Q: How does a binder grip a helix and loop that mix positive, negative and greasy side chains?

A: It has to match the charges while covering the nonpolar surface between them. Here a nanobody faces that problem on a DUF2513 domain-containing protein from Vibrio. Every structure and binding effect is computed, not measured.

Q: The target's sequence is MKRDMALIRRLLLSIEKHPDRISGFNFENYKPEDINYHVALLIDAGLLEGDYVRSHSSSSMAPARFVITSMTWAGHEFLDNLRQEDVWNVIKTKFKDDSVATVIAVAKDLAANFAKKKLKGLMDENEP

The starting nanobody is QVQLVESGGGLVQAGDSLTLSCAASGRTSRVQAYGWFRQHPGKEREFVASIYDFDGETYYADSVKGRFTISRDDVKNMVYLQMNSLKPEDTAVYYCAALVGPGSALKPENYAYWGQGTQVTVSS

Structure prediction before any mutation:
Amino acid sequence: MKRDMALIRRLLLSIEKHPDRISGFNFENYKPEDINYHVALLIDAGLLEGDYVRSHSSSSMAPARFVITSMTWAGHEFLDNLRQEDVWNVIKTKFKDDSVATVIAVAKDLAANFAKKKLKGLMDENEP
Amino acid sequence: QVQLVESGGGLVQAGDSLTLSCAASGRTSRVQAYGWFRQHPGKEREFVASIYDFDGETYYADSVKGRFTISRDDVKNMVYLQMNSLKPEDTAVYYCAALVGPGSALKPENYAYWGQGTQVTVSS
Repeated sequence: MKRDMALIRRLLLSIEKHPDRISGFNFENYKPEDINYHVALLIDAGLLEGDYVRSHSSSSMAPARFVITSMTWAGHEFLDNLRQEDVWNVIKTKFKDDSVATVIAVAKDLAANFAKKKLKGLMDENEP
Repeated sequence: QVQLVESGGGLVQAGDSLTLSCAASGRTSRVQAYGWFRQHPGKEREFVASIYDFDGETYYADSVKGRFTISRDDVKNMVYLQMNSLKPEDTAVYYCAALVGPGSALKPENYAYWGQGTQVTVSS
């Protein structure tokens, strides 16, 4: 199964708004198998706290079931960078096929770079 | 808790346009999606349109695609339904609803909060 960064961003946004345990999503345009695969990916990457179970009778990489108990500190940090429109525009166009680990690092660097540019603009306005 | 108050219903003629508004208040920070549903006389509520609050993605029933548009004003905490090219078949009570869980925004049973409804009547 291929990683879908738009689905990852959507999952994190939804989880942030729902502070209770989550054991299912139903997003139109996404198959349950794809959703479950990405939930497992996010748990394995340390962005979500939770657990999942693979079916013994299936050759699918996607788990049969999951539970999400919370978003981790790393998950919140990644989402805070990924929600920014300027960061997301770069990720979805230039890094859509990269690994989750690469996208995490790039999103952090992009957010820091945009923040530095904003700060520099404010300091230049106030310099005598 | 989330409170929802619809307005903008009324009597119009076929082919007319109408804008429904829904004022959302209370604890709206947990709302995943807002939806419009309608109930024809003697029928169950049916899905019309929904918008996810966190990313703005929209969904429409096949019967209203291309004619109706759902939108959101985050500043005013308003949800709108622009209804164009209205047909007599669109006659119903229209309800605004708020989804707070991770379920489908197309299913009325997943919505926890509902307005009291506004009547839309489309005459020939």

Residues are numbered sequentially along each chain, not by an antibody scheme. In the binder's CDR3, Leu106 rests against target Glu28. True or false: Leu106→Glu would favor binding.

A: False; it is predicted to disfavor binding heavily. No reliable complex emerges, plausibly because the two carboxylates repel.

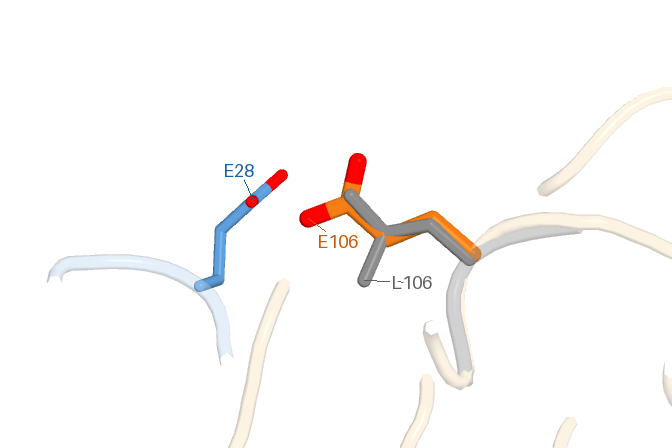
Leu106→Glu, overlaid on the earlier pose near Glu28, with the old side chain gray, the new one orange and target residues blue. The close-ups each come from a single predicted structure, whose polar contacts are dashed; the text counts only contacts that most of the models share.

Q: Binder Val31, in CDR1, only grazes target Lys17. Which better describes the Val31→Gln variant: stronger than the running best, or weaker?

A: Much weaker, by prediction, with no dependable pose. So faint an original contact does not explain the loss.

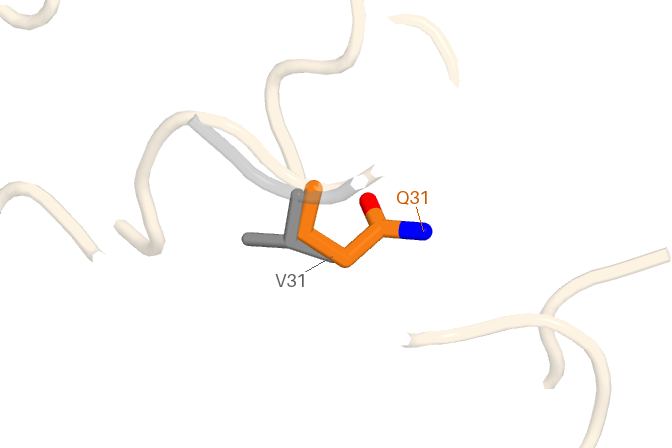
Val31→Gln, with no target residue near enough to draw.

Q: Binder Gln32 hydrogen-bonds to target Ser14, while Tyr52 in CDR2 lies against target Arg10 and Phe27. Does Gln32→Trp + Tyr52→Asp make a weaker or stronger partner?

A: Far weaker, the prediction suggests, and the docking becomes uncertain. Lost hydrogen bonds or lost aromatic packing could each be responsible.

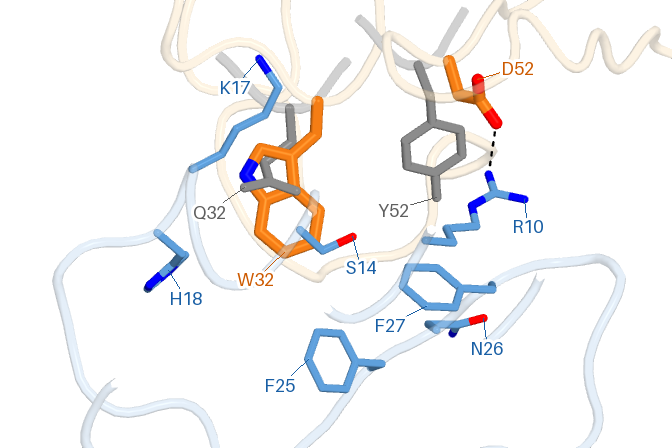
Gln32→Trp + Tyr52→Asp, with target residues including Arg10, Ser14 and Phe27.

Q: Binder Asp55 forms a salt bridge with target Arg10, and Pro102 sits on target Phe25. Is Asp55→Glu + Pro102→Leu worse at binding than the running best?

A: Yes, it is modelled as far worse, without a credible pose. The charge survives, but a longer acid or a less rigid CDR3 might spoil the fit.

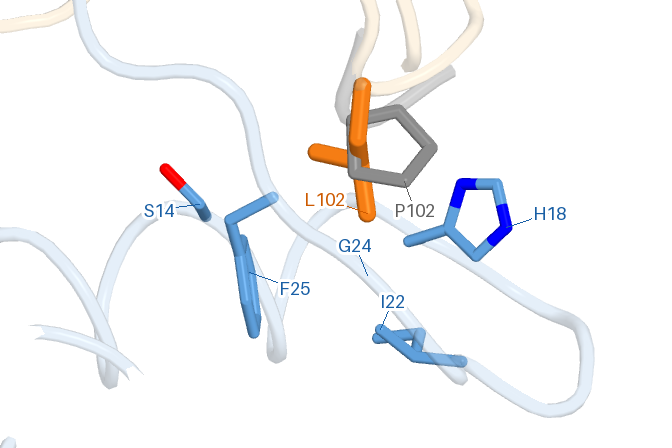
Pro102→Leu near target His18, Ile22 and Phe25.

Q: Return to binder Leu106, against target Glu28. Is Leu106→Asp likely to gain or lose affinity?

A: It is expected to lose a great deal, and no convincing complex forms. Both acid lengths fare badly, which points to charge repulsion.

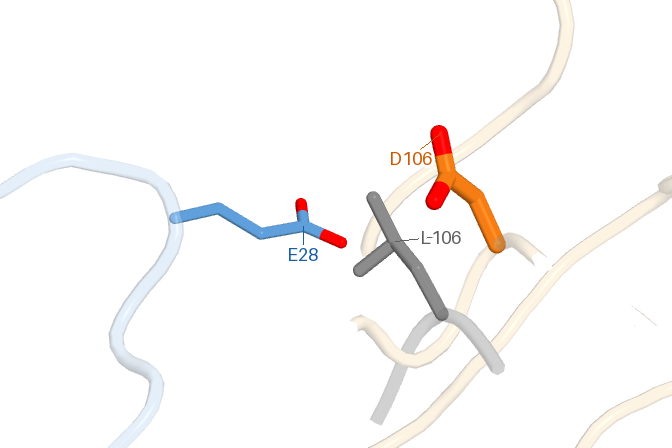
Leu106→Asp beside target Glu28.

Q: At that same contact with Glu28, would Leu106→Thr be considered affinity-maturing?

A: Yes, predicted affinity rises, and this becomes the running best. Thr106 still packs against Glu28; a small, polar, uncharged side chain probably suits that acidic neighbor.

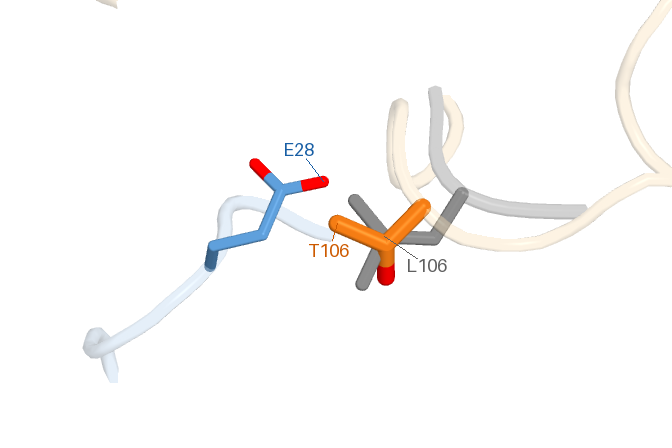
Leu106→Thr beside target Glu28.

Q: Binder Tyr52 now touches target Arg10 and Phe27, and Ser104 pairs backbones with target Asn26. Both hydrogen-bond to target Glu28. True or false: Tyr52→Phe + Ser104→Gln would favor binding.

A: False; predicted binding falls steeply, leaving no trustworthy pose. Both hydroxyls near Glu28 disappear, though neither replacement can be blamed alone.

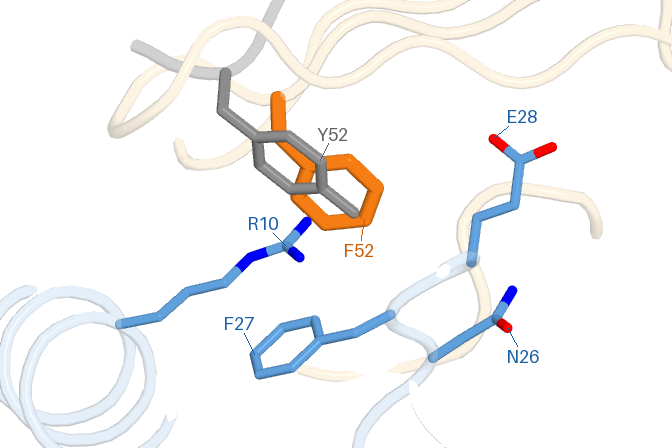
Tyr52→Phe near target Arg10, Phe27 and Glu28.

Q: Binder Phe54 lies across Arg10, Leu13, Ser14 and Lys17 of the target helix. Is Phe54→Tyr a stronger binder than the running best, or a weaker one?

A: A weaker one, as modelled. Tyr54 touches the same residues, but binder Tyr52 loses contact with target Phe27. The added hydroxyl may nudge CDR2 out of place.

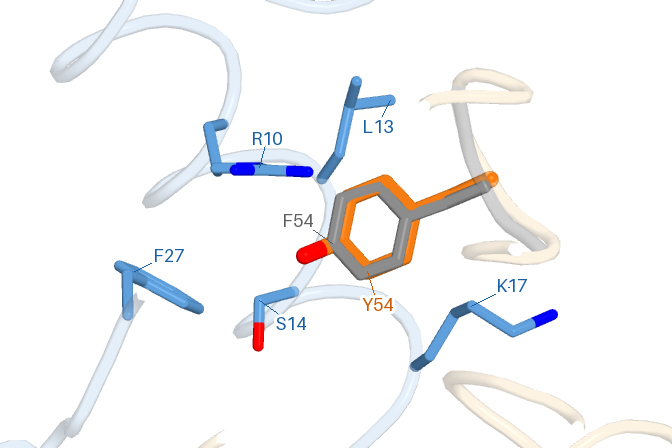
Phe54→Tyr among target Arg10, Leu13, Ser14, Lys17 and Phe27.

Q: Binder Arg30 leans on target Pro19, and Ser104 bonds to target Asn26 and Glu28. Does Arg30→Gly + Ser104→Asp give a weaker or stronger partner?

A: Much weaker, it appears from the prediction, which finds no reliable pose. Another acid near Glu28 is suspect, but so is removing the side chain that covers Pro19.

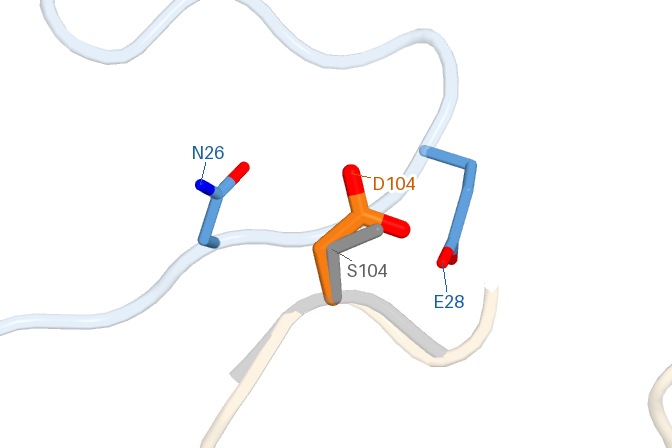
Ser104→Asp, overlaid on the earlier pose near target Asn26 and Glu28.

Q: With binder Phe54 on the target helix and Ser104 at target Asn26 and Glu28, is Phe54→Thr + Ser104→Arg worse than the running best?

A: No, it is predicted to be about equivalent, and is not kept. Thr54 holds Leu13, Ser14 and Lys17 but releases Arg10, which binder Asp55 and Glu57 now pack against. Arg104 keeps the backbone pairing and spreads over target Asn26, Phe27 and Glu28, while binder Val31 gains a backbone bond to Lys17. Gains may offset losses.

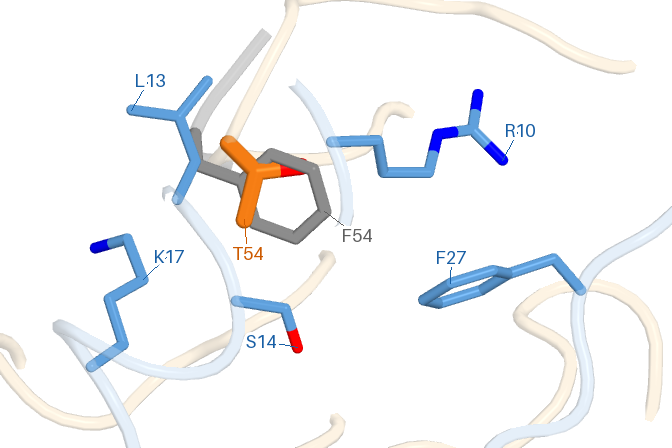
Phe54→Thr near target Arg10, Leu13, Ser14 and Lys17.

Q: Binder Arg30 covers target Pro19, and Phe54 covers the helix around target Leu13. Is Arg30→Phe + Phe54→Asp likely to gain or lose affinity?

A: A large loss is expected, with no settled pose. Burying a carboxylate by Leu13 could be costly, as could removing a positive charge near target Asp20.

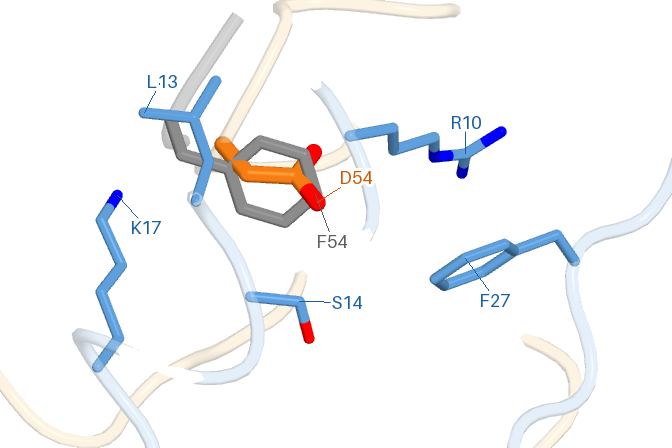
Phe54→Asp near target Arg10, Leu13, Ser14 and Lys17.

Q: Binder Tyr52 contacts target Arg10, Phe27 and Glu28. Would Tyr52→Pro be affinity-maturing?

A: No, it sharply erodes predicted affinity, and the complex becomes doubtful. Proline offers neither the aromatic ring nor the hydroxyl, and may also distort CDR2.

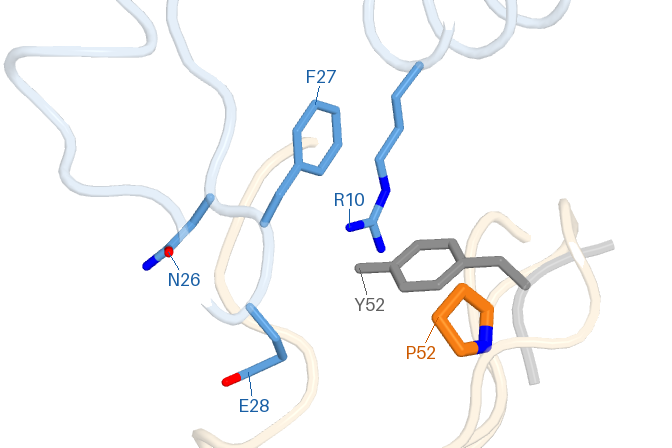
Tyr52→Pro near target Arg10, Phe27 and Glu28.

Q: In the running best, binder Glu57 just brushes target Arg10, as Gly103 does target Asn26. True or false: Glu57→Ile + Gly103→Asn would favor binding.

A: True, by prediction, and both are carried forward. Ile57 packs against Arg10, perhaps along its hydrocarbon stem, while Asn103 hardly reaches Asn26. The contacts suggest isoleucine helps, but the two effects are not separated.

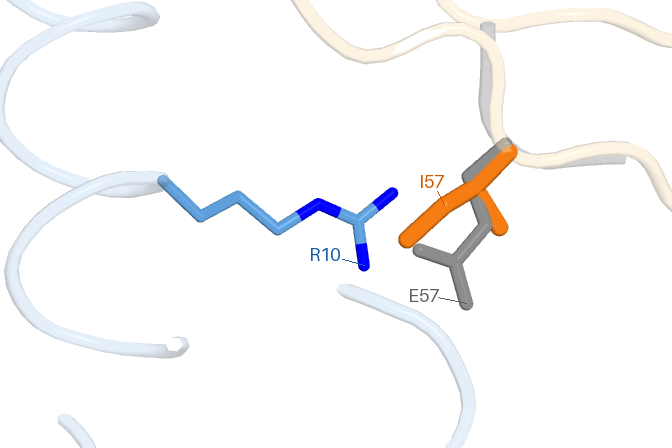
Glu57→Ile beside target Arg10.

Q: Binder Thr28, in CDR1, makes no lasting target contact. Which describes Thr28→Ile: a stronger binder or a weaker one?

A: Neither; it is modelled as binding about equally, so threonine stays. Isoleucine also makes no stable contact, which probably explains the indifference.

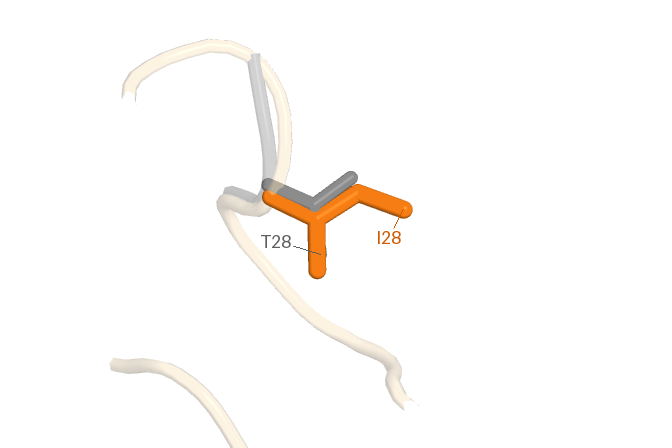
Thr28→Ile, with no target residue near enough to draw.

Q: Binder Ser29 hydrogen-bonds through its backbone to target Lys17. Does Ser29→Thr make a weaker or stronger partner?

A: Apparently neither, in the prediction, and serine stays. The bond persists, presumably because it needs only the backbone. Binder Val100 gains a backbone bond to target His18, without evident benefit.

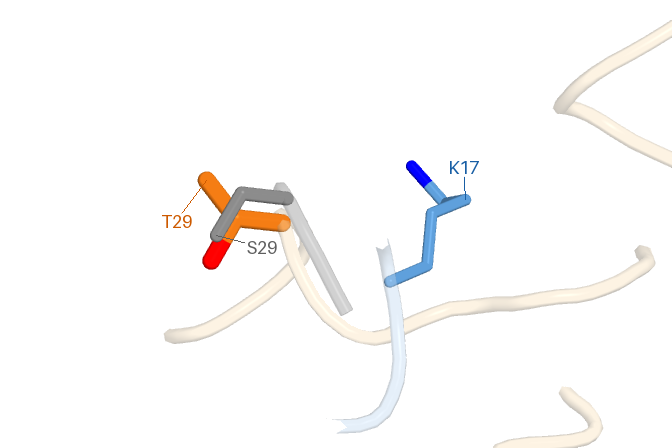
Ser29→Thr beside target Lys17.

Q: Binder Gln32 packs on target Ser14 and hydrogen-bonds to its side chain and backbone. Is Gln32→Leu worse at binding than the running best?

A: Yes, far worse as computed, with no dependable pose. Leucine has similar bulk but cannot make those bonds, so the amide seems to matter.

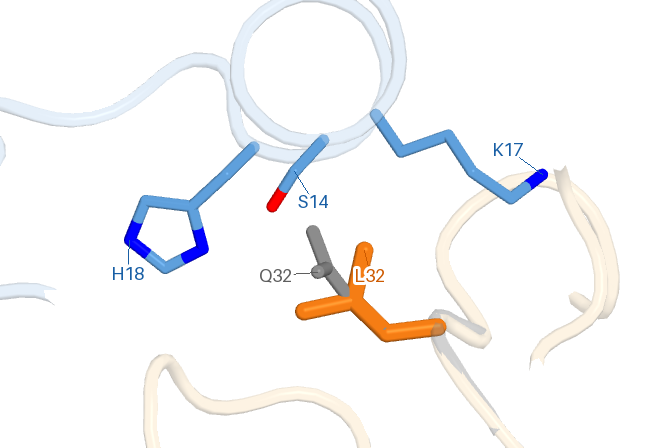
Gln32→Leu, overlaid on the earlier pose near target Ser14, Lys17 and His18.

Q: Binder Gly101, in CDR3, scarcely touches target His18. Is Gly101→Tyr likely to gain or lose affinity?

A: It is predicted to gain, and is kept. Tyr101 packs against target His18 and Ile22 and hydrogen-bonds to the backbone of target Ser23, apparently filling space that glycine leaves empty. Binder Pro102 loses a backbone bond to target Asn26 but gains contact with Ile22, while binder Val100 bonds to His18 and Asn103 to Asn26.

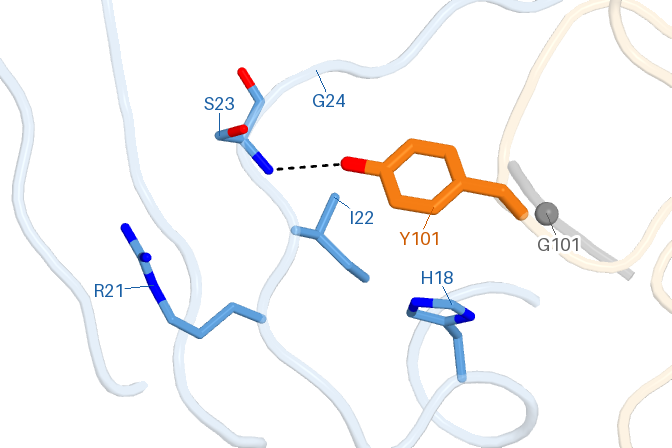
Gly101→Tyr near target His18, Ile22 and Ser23.

Q: Which design is best overall?

A: The one carrying Glu57→Ile + Gly101→Tyr + Gly103→Asn + Leu106→Thr. It is predicted to bind far better than the start, with a confidently modelled interface. Its sequence is QVQLVESGGGLVQAGDSLTLSCAASGRTSRVQAYGWFRQHPGKEREFVASIYDFDGITYYADSVKGRFTISRDDVKNMVYLQMNSLKPEDTAVYYCAALVYPNSATKPENYAYWGQGTQVTVSS

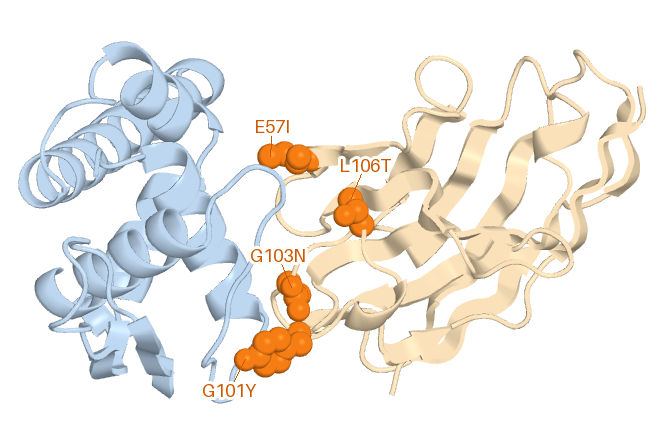
The final complex, with the target pale blue, the binder pale orange and the changed side chains as orange spheres.

Q: What does this target want from a binder?

A: On the target helix, the predictions favor the binder's Gln32 amide at Ser14, Phe54 over Leu13, and the acids Asp53 and Asp55 paired with Lys17 and Arg10. Nonpolar Ile57 also suits Arg10, though it is only assessed together with Asn103.

Along the target loop, they favor binder Tyr101 against His18 and Ile22, Pro102 on Phe25, and Arg30 by Pro19 and Asp20. Around target Phe27 and Glu28, they favor aromatic Tyr52 and the small, neutral Ser104 and Thr106.

They disfavor acids at binder position 106, leucine at 32, proline at 52, tyrosine at 54 and glutamine at 31. Replacements made only in pairs remain harder to judge individually.